Designing a minibinder for a Halobacteriales acyl-CoA thioesterase

The target, an acyl-CoA thioesterase from Halobacteriales (possibly one domain of it): MPTLLDSKAESRRLVLPAQANAIRTAHGGNVLKWMEQTGSMSAMHFCSGEVITAGFDRSRFHNPIPEGDIALIDAYVYEVGTSSMTIRVRCFHENHKTGERSLTSDAKMVSVAVDEDGQSVDVPDLSVETEAGKRLQDEALNAEN

The starting binder, 63 residues long: MEYLFTFEKDNKIYKIYRAGRYNGYELFRADIFLVSEPDDQESFFHFVIIDGKVKRLVKNGLQ

The site centers on target strands carrying Ile52, Thr53, Phe56, Val112 and Val114. Around them lie helical Leu32 and Glu36, the charged Arg58, Glu79 and Lys108, and a loop from Asp117 to Ser120. Binding changes reflect a model's judgment of each variant's interface, so structures and outcomes alike are computed, not measured. Each step makes substitutions in the incumbent, the best design so far, and is compared with it.

1. What does p.Arg29Ile + p.Phe44Ala + p.Leu57Glu do? On the binder's strands, Arg29 forms a salt bridge with target Glu36, Phe44 rests against Leu32, Glu36, Thr53 and Phe56, and Leu57 covers Ile52 and Ala54. The variant is predicted to bind worse and is dropped. It cannot be placed reliably on the target. Losing a charge pair, removing a ring and putting an acid on a nonpolar patch could each contribute.

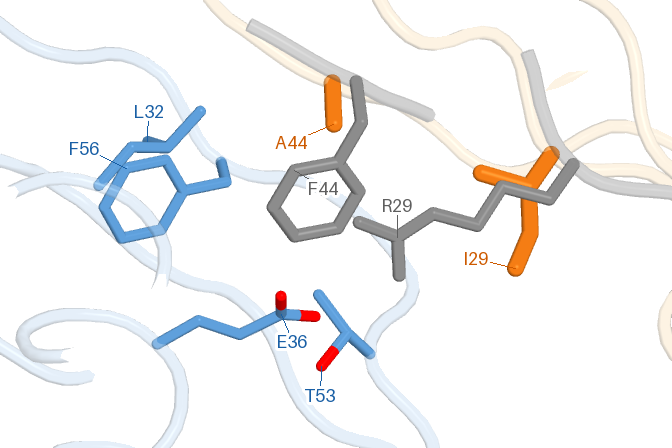
Binder p.Phe44Ala and p.Arg29Ile by target Leu32, Glu36, Thr53 and Phe56, with old side chains gray, new ones orange and target residues blue. These views use one predicted model apiece and draw its polar contacts as dashes; the text follows the consensus of the predictions, so the two can differ.

2. How does p.Tyr22Arg + p.Asn23Tyr fare? Binder Tyr22, on a strand, lies against target Ile52, Val112 and Val114, while loop residue Asn23 hydrogen-bonds to Gly118 and Ser120. Predicted binding is reduced, and the incumbent stays. No dependable pose emerges. Arginine probably suits the nonpolar patch poorly, and tyrosine may not reproduce asparagine's short-reach bonds.

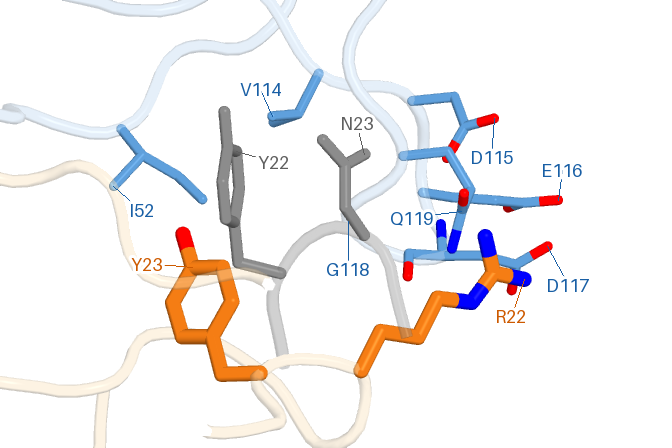
Binder p.Tyr22Arg + p.Asn23Tyr, overlaid on the earlier pose, by target Ile52, Val114 and Gly118.

3. What follows from p.Val58Gly? Binder Val58 sits in a loop and only grazes target Ala54 and Val110. The substitution is predicted to be helpful and is carried forward. Glycine brushes those residues and Ser84, while binder Lys59 comes near the like-charged target Lys108. These contacts do not explain the gain, though a more flexible loop may settle more easily.

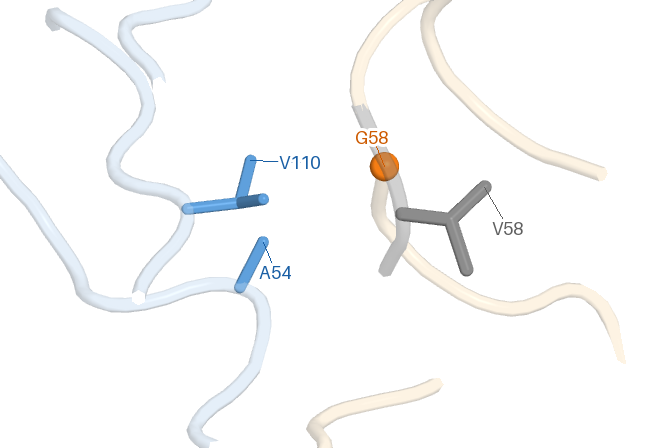
Binder p.Val58Gly by target Ala54 and Val110.

4. What about p.Gln41Pro + p.Gly58Val? Binder loop residue Gln41 leans on target Leu32 and makes a backbone hydrogen bond to Arg58; binder Gly58 has only glancing contacts. The pair is expected to hurt and is discarded. Its placement is uncertain. Restoring valine undoes the previous gain, and proline may also distort the backbone facing target Arg58.

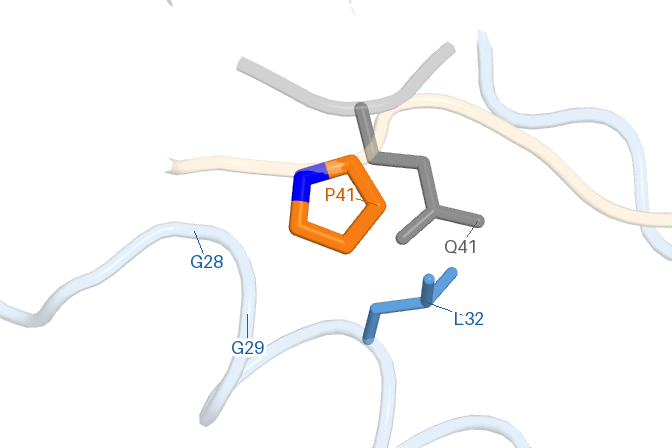
Binder p.Gln41Pro by target Gly28, Gly29 and Leu32.

5. How does p.Asn23Tyr + p.Phe45Gln compare? Binder Asn23 bonds to target Gly118 and Ser120, and strand residue Phe45 skims Ala54 and Gly55. This variant is predicted to bind much worse and is set aside, without a trustworthy pose. Tyrosine at 23 again accompanies a loss, but removing Phe45 might also weaken the binder's fold.

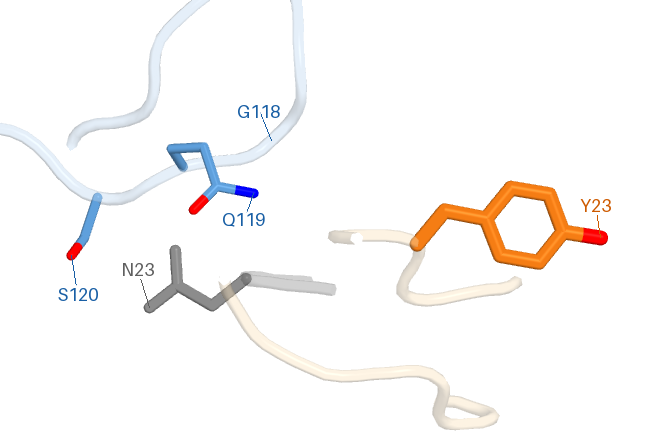
Binder p.Asn23Tyr, overlaid on the earlier pose, by target Gly118, Gln119 and Ser120.

6. What is the effect of p.Gly24Ala? Binder Gly24 follows Asn23 in the loop and has only a faint contact with target Gln119. The substitution is computed to be strongly unfavorable, so glycine stays. The variant has no reliable placement. Glycine permits backbone angles that strain other residues, and the turn presenting Asn23 may need them.

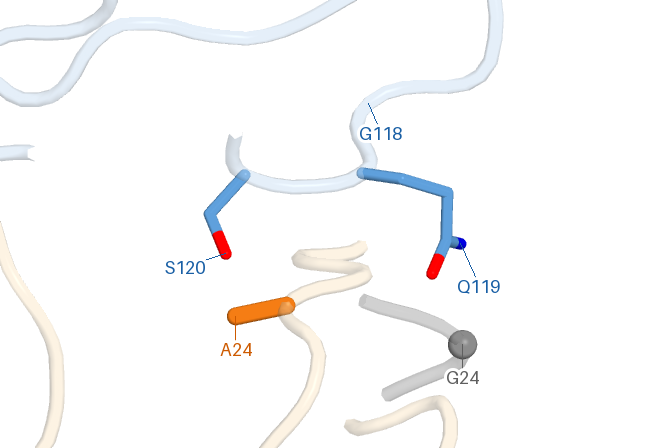
Binder p.Gly24Ala, overlaid on the earlier pose, by target Gly118, Gln119 and Ser120.

7. Where does p.Asn23Arg + p.Gly24Ala + p.Asp40Ala lead? Binder Asn23 and Gly24 face the target's Gly118 to Ser120 stretch, and Asp40, in another loop, forms a salt bridge with target Arg58. Predicted binding is sharply reduced, and the incumbent stands. The pose is again unresolved. Since p.Gly24Ala alone causes a large loss, this step says little about the other two substitutions.

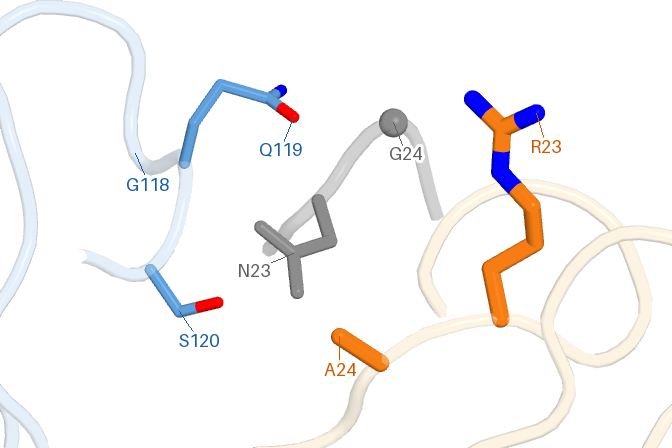
Binder p.Asn23Arg and p.Gly24Ala, overlaid on the earlier pose, by target Gly118, Gln119 and Ser120.

8. What comes of p.Gly24Tyr + p.Phe44Val + p.Phe45Met? Binder Gly24 and Phe45 touch the target lightly, whereas Phe44 packs broadly and pairs its backbone with target Phe56. The set is predicted to be very harmful and is not kept. No convincing complex forms in the model. Losing the glycine may suffice, and valine probably cannot span the surface that Phe44 covers.

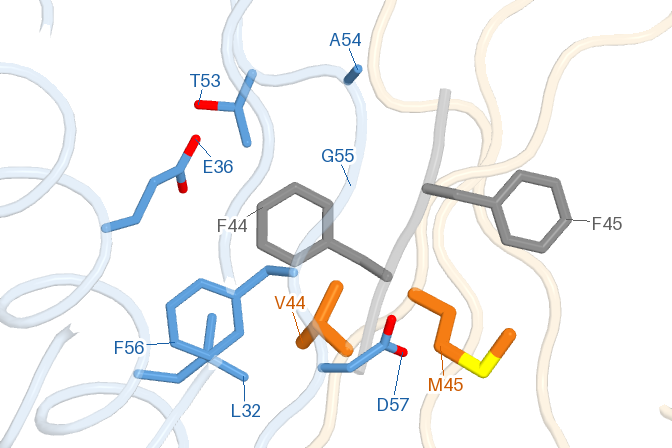
Binder p.Phe44Val and p.Phe45Met, overlaid on the earlier pose, by target Leu32, Glu36 and Thr53 to Asp57.

9. How does p.Tyr22Asn + p.Asp40Gly + p.Phe44Lys turn out? Binder Tyr22 covers target Ile52, Val112, Val114 and Ser120, Asp40 pairs with Arg58, and Phe44 lies between Leu32 and Phe56. The variant is predicted to bind far worse and is dropped. It has no settled position. Two aromatic contacts and a salt bridge are removed together, so their shares cannot be separated.

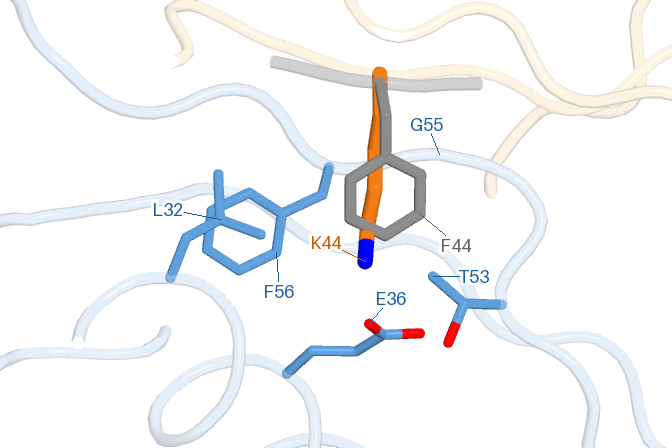
Binder p.Phe44Lys, overlaid on the earlier pose, by target Leu32, Glu36, Thr53 and Phe56.

10. What does p.Gln41Met bring? Binder Gln41 touches target Leu32 and bonds through its backbone to Arg58. Predicted binding is improved, making this the incumbent. Methionine keeps both contacts, and binder Glu42 gains a salt bridge with target Arg60. A nonpolar side chain plausibly suits leucine better than an amide does.

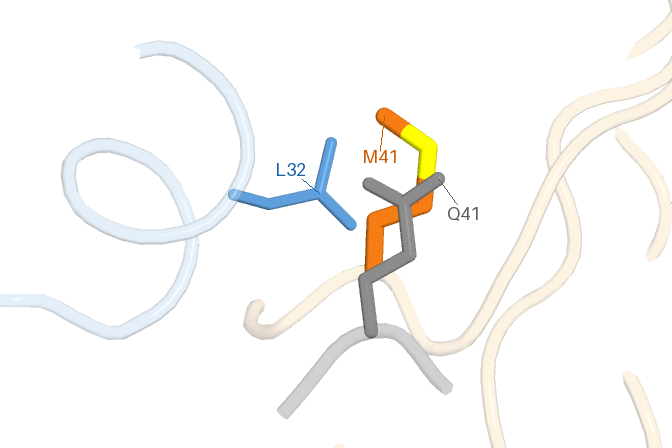
Binder p.Gln41Met by target Leu32.

11. What happens with p.Lys59Arg? Binder loop residue Lys59 pairs with target Glu79, makes a backbone hydrogen bond to Ser84 and sits near Lys108. Predicted binding is essentially unchanged, so lysine remains. Arginine preserves all this and adds a salt bridge to target Glu144. Exposed charge pairs compete with water, which may be why the addition earns nothing.

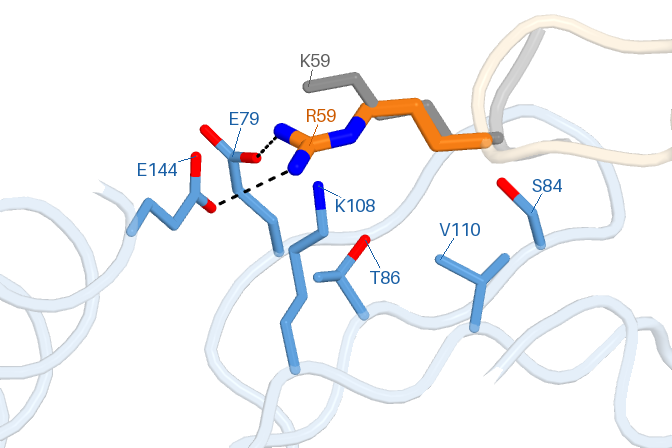
Binder p.Lys59Arg by target Glu79, Ser84, Lys108 and Glu144.

12. And p.Asn23Asp + p.His46Ile? Binder Asn23 bonds to target Gly118 and Ser120, while strand residue His46 bonds to the backbones of Thr53 and Ala54. The pair is predicted to be harmless but no better, and is not adopted. Aspartate, shaped like asparagine, retains the loop bonds. Isoleucine loses the Thr53 bond but keeps the backbone pairing with Ala54 and packs against it. Binder Phe44 trades target Leu32 for Gly55, and binder Leu27 leaves Ile52, so gains and losses may cancel.

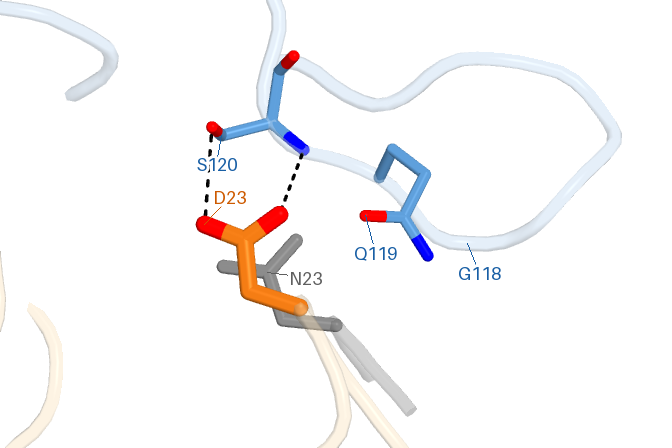
Binder p.Asn23Asp by target Gly118, Gln119 and Ser120.

13. How does p.Leu57Phe perform? Binder Leu57 rests on target Ala54. The substitution is computed to be unfavorable, and leucine stays. Phenylalanine reaches target Val112 as well, and binder His46 now packs against Ala54. The added contacts do not account for the loss; perhaps the rigid ring fits awkwardly.

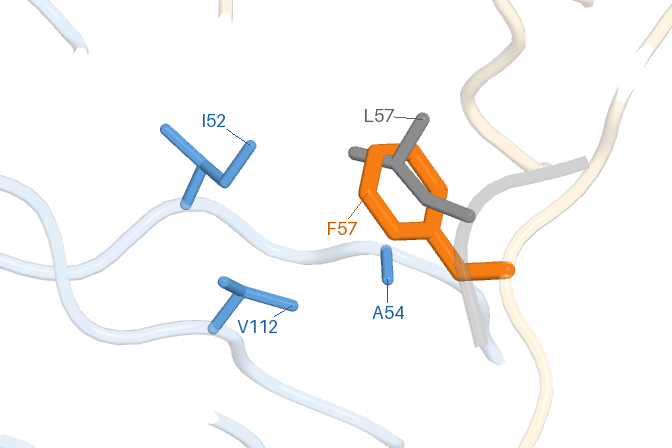
Binder p.Leu57Phe by target Ile52, Ala54 and Val112.

14. What results from p.Glu42Gln + p.Lys59Ala? Binder strand residue Glu42 pairs with target Arg60, and Lys59 pairs with Glu79, bonds to Ser84 and neighbors Lys108. The combination is expected to help and becomes the incumbent. Both salt bridges disappear: Gln42 only brushes target Phe56, Asp57, Arg58 and Arg60, while Ala59 keeps the backbone bond. Relief from repulsion by target Lys108, or by Asp57, might contribute, but neither substitution is tested alone.

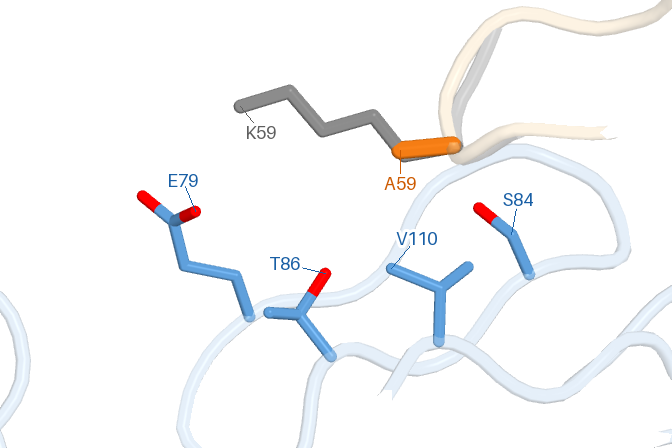
Binder p.Lys59Ala by target Glu79, Ser84, Thr86 and Val110.

15. What does p.Phe5Lys + p.Tyr22Phe + p.Ala59Arg do? Binder Phe5, on the first strand, has no lasting target contact, Tyr22 lies on Val112, Val114 and Ser120, and Ala59 bonds to Ser84. The variant is predicted to bind better, and all three carry forward. Lys5 makes no stable contact either, Phe22 keeps the packing without a hydroxyl, and Arg59 restores the Glu79 bridge, again near Lys108. Binder Asp40 gains contacts with target His27 and Gly29, while binder Met41 leaves Leu32 and salt bridges to target Arg60 lapse. No single substitution can take the credit.

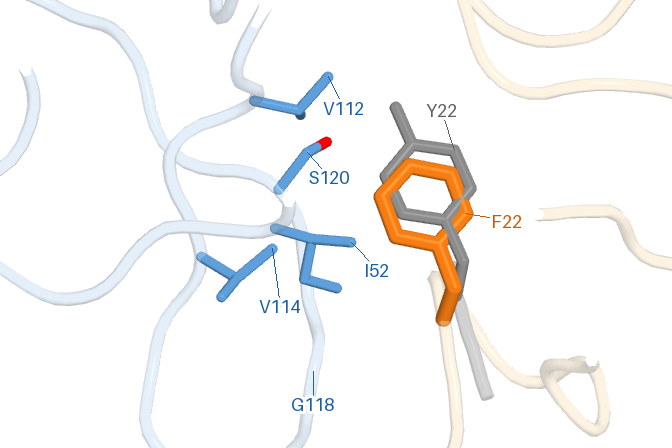
Binder p.Tyr22Phe by target Ile52, Val112, Val114 and Ser120.

16. What follows from p.Asn23Ala? Binder Asn23 pairs backbones with target Gly118 and bonds to both the backbone and side chain of Ser120. Predicted binding is greatly reduced, so asparagine stays. Alanine keeps only the Gly118 bond, and binder Phe22 shifts from Ser120 toward Ile52. Together with step 12, this suggests that a short polar side chain secures the target loop.

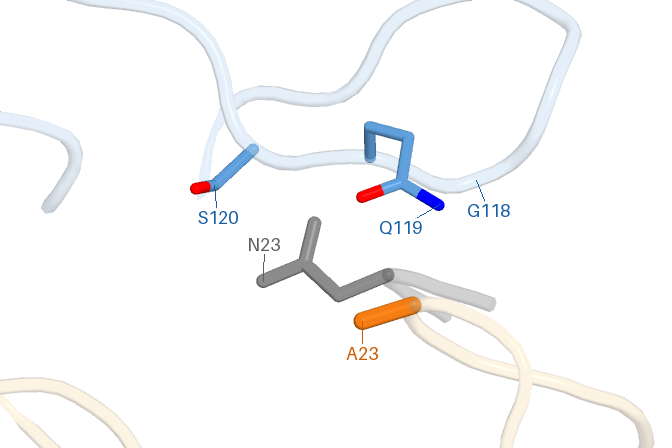
Binder p.Asn23Ala by target Gly118, Gln119 and Ser120.

17. How does p.Arg21Lys + p.Asp39Phe fare? Binder strand residue Arg21 grazes target Asp117 and Gly118, and loop residue Asp39 has no persistent contact. The pair is predicted to be very harmful and is dropped. Lys21 grazes only Gly118, and Phe39 finds no partner. Binder Asp40 loses target His27 and its Arg58 salt bridge, so a disturbed loop is a possible cause, though the lysine may matter too.

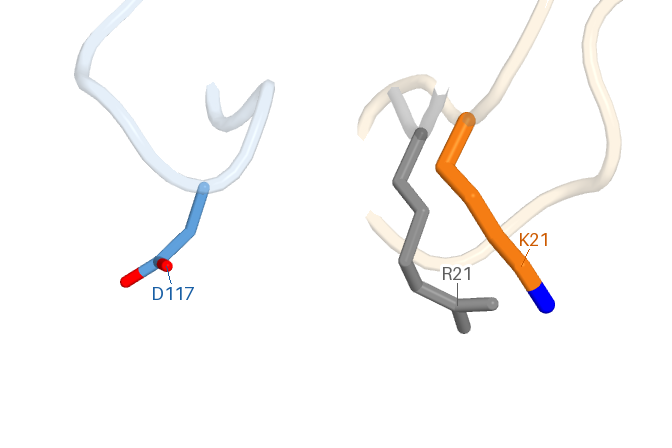
Binder p.Arg21Lys by target Asp117.

The best design comes from step 15 and carries p.Phe5Lys + p.Tyr22Phe + p.Gln41Met + p.Glu42Gln + p.Val58Gly + p.Lys59Arg. It is predicted to bind far better than the start, with a confidently modelled interface.

Its sequence: MEYLKTFEKDNKIYKIYRAGRFNGYELFRADIFLVSEPDDMQSFFHFVIIDGKVKRLGRNGLQ

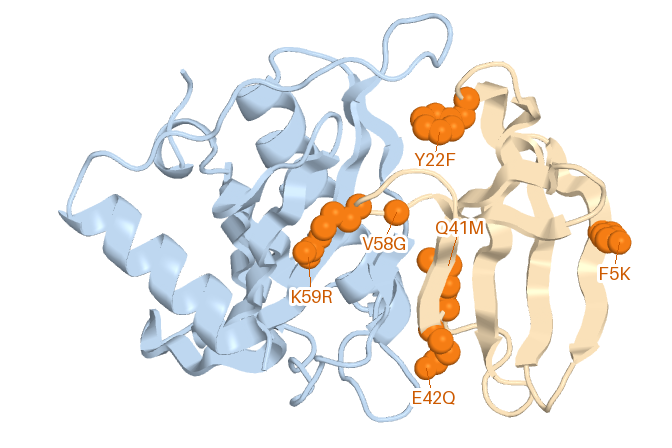
The final complex, target pale blue and binder pale orange, with side chains that differ from the start as orange spheres.

The predictions favor a binder strand that pairs through positions 42, 44 and 46 with the backbone of target Arg58, Phe56 and Ala54. Nonpolar packing accompanies it: binder Phe44 over target Leu32 and Phe56, an aromatic ring at 22 over Val112 and Val114, and Leu57 over Ile52 and Ala54. Binder Asp40 offers an acid to target Arg58. Support for Phe44, the ring at 22 and Asp40 comes from their contacts and from combined substitutions only.

The clearest single-substitution evidence favors binder Asn23 against target Ser120, glycine at 24 and 58, and methionine over glutamine at 41. Aspartate at 23 appears tolerated, and position 59 accepts lysine, arginine or alanine in the backgrounds tried. The predictions argue against stripping the polar group from 23, adding a side chain at 24, putting phenylalanine at 57, or assuming that an extra salt bridge must help.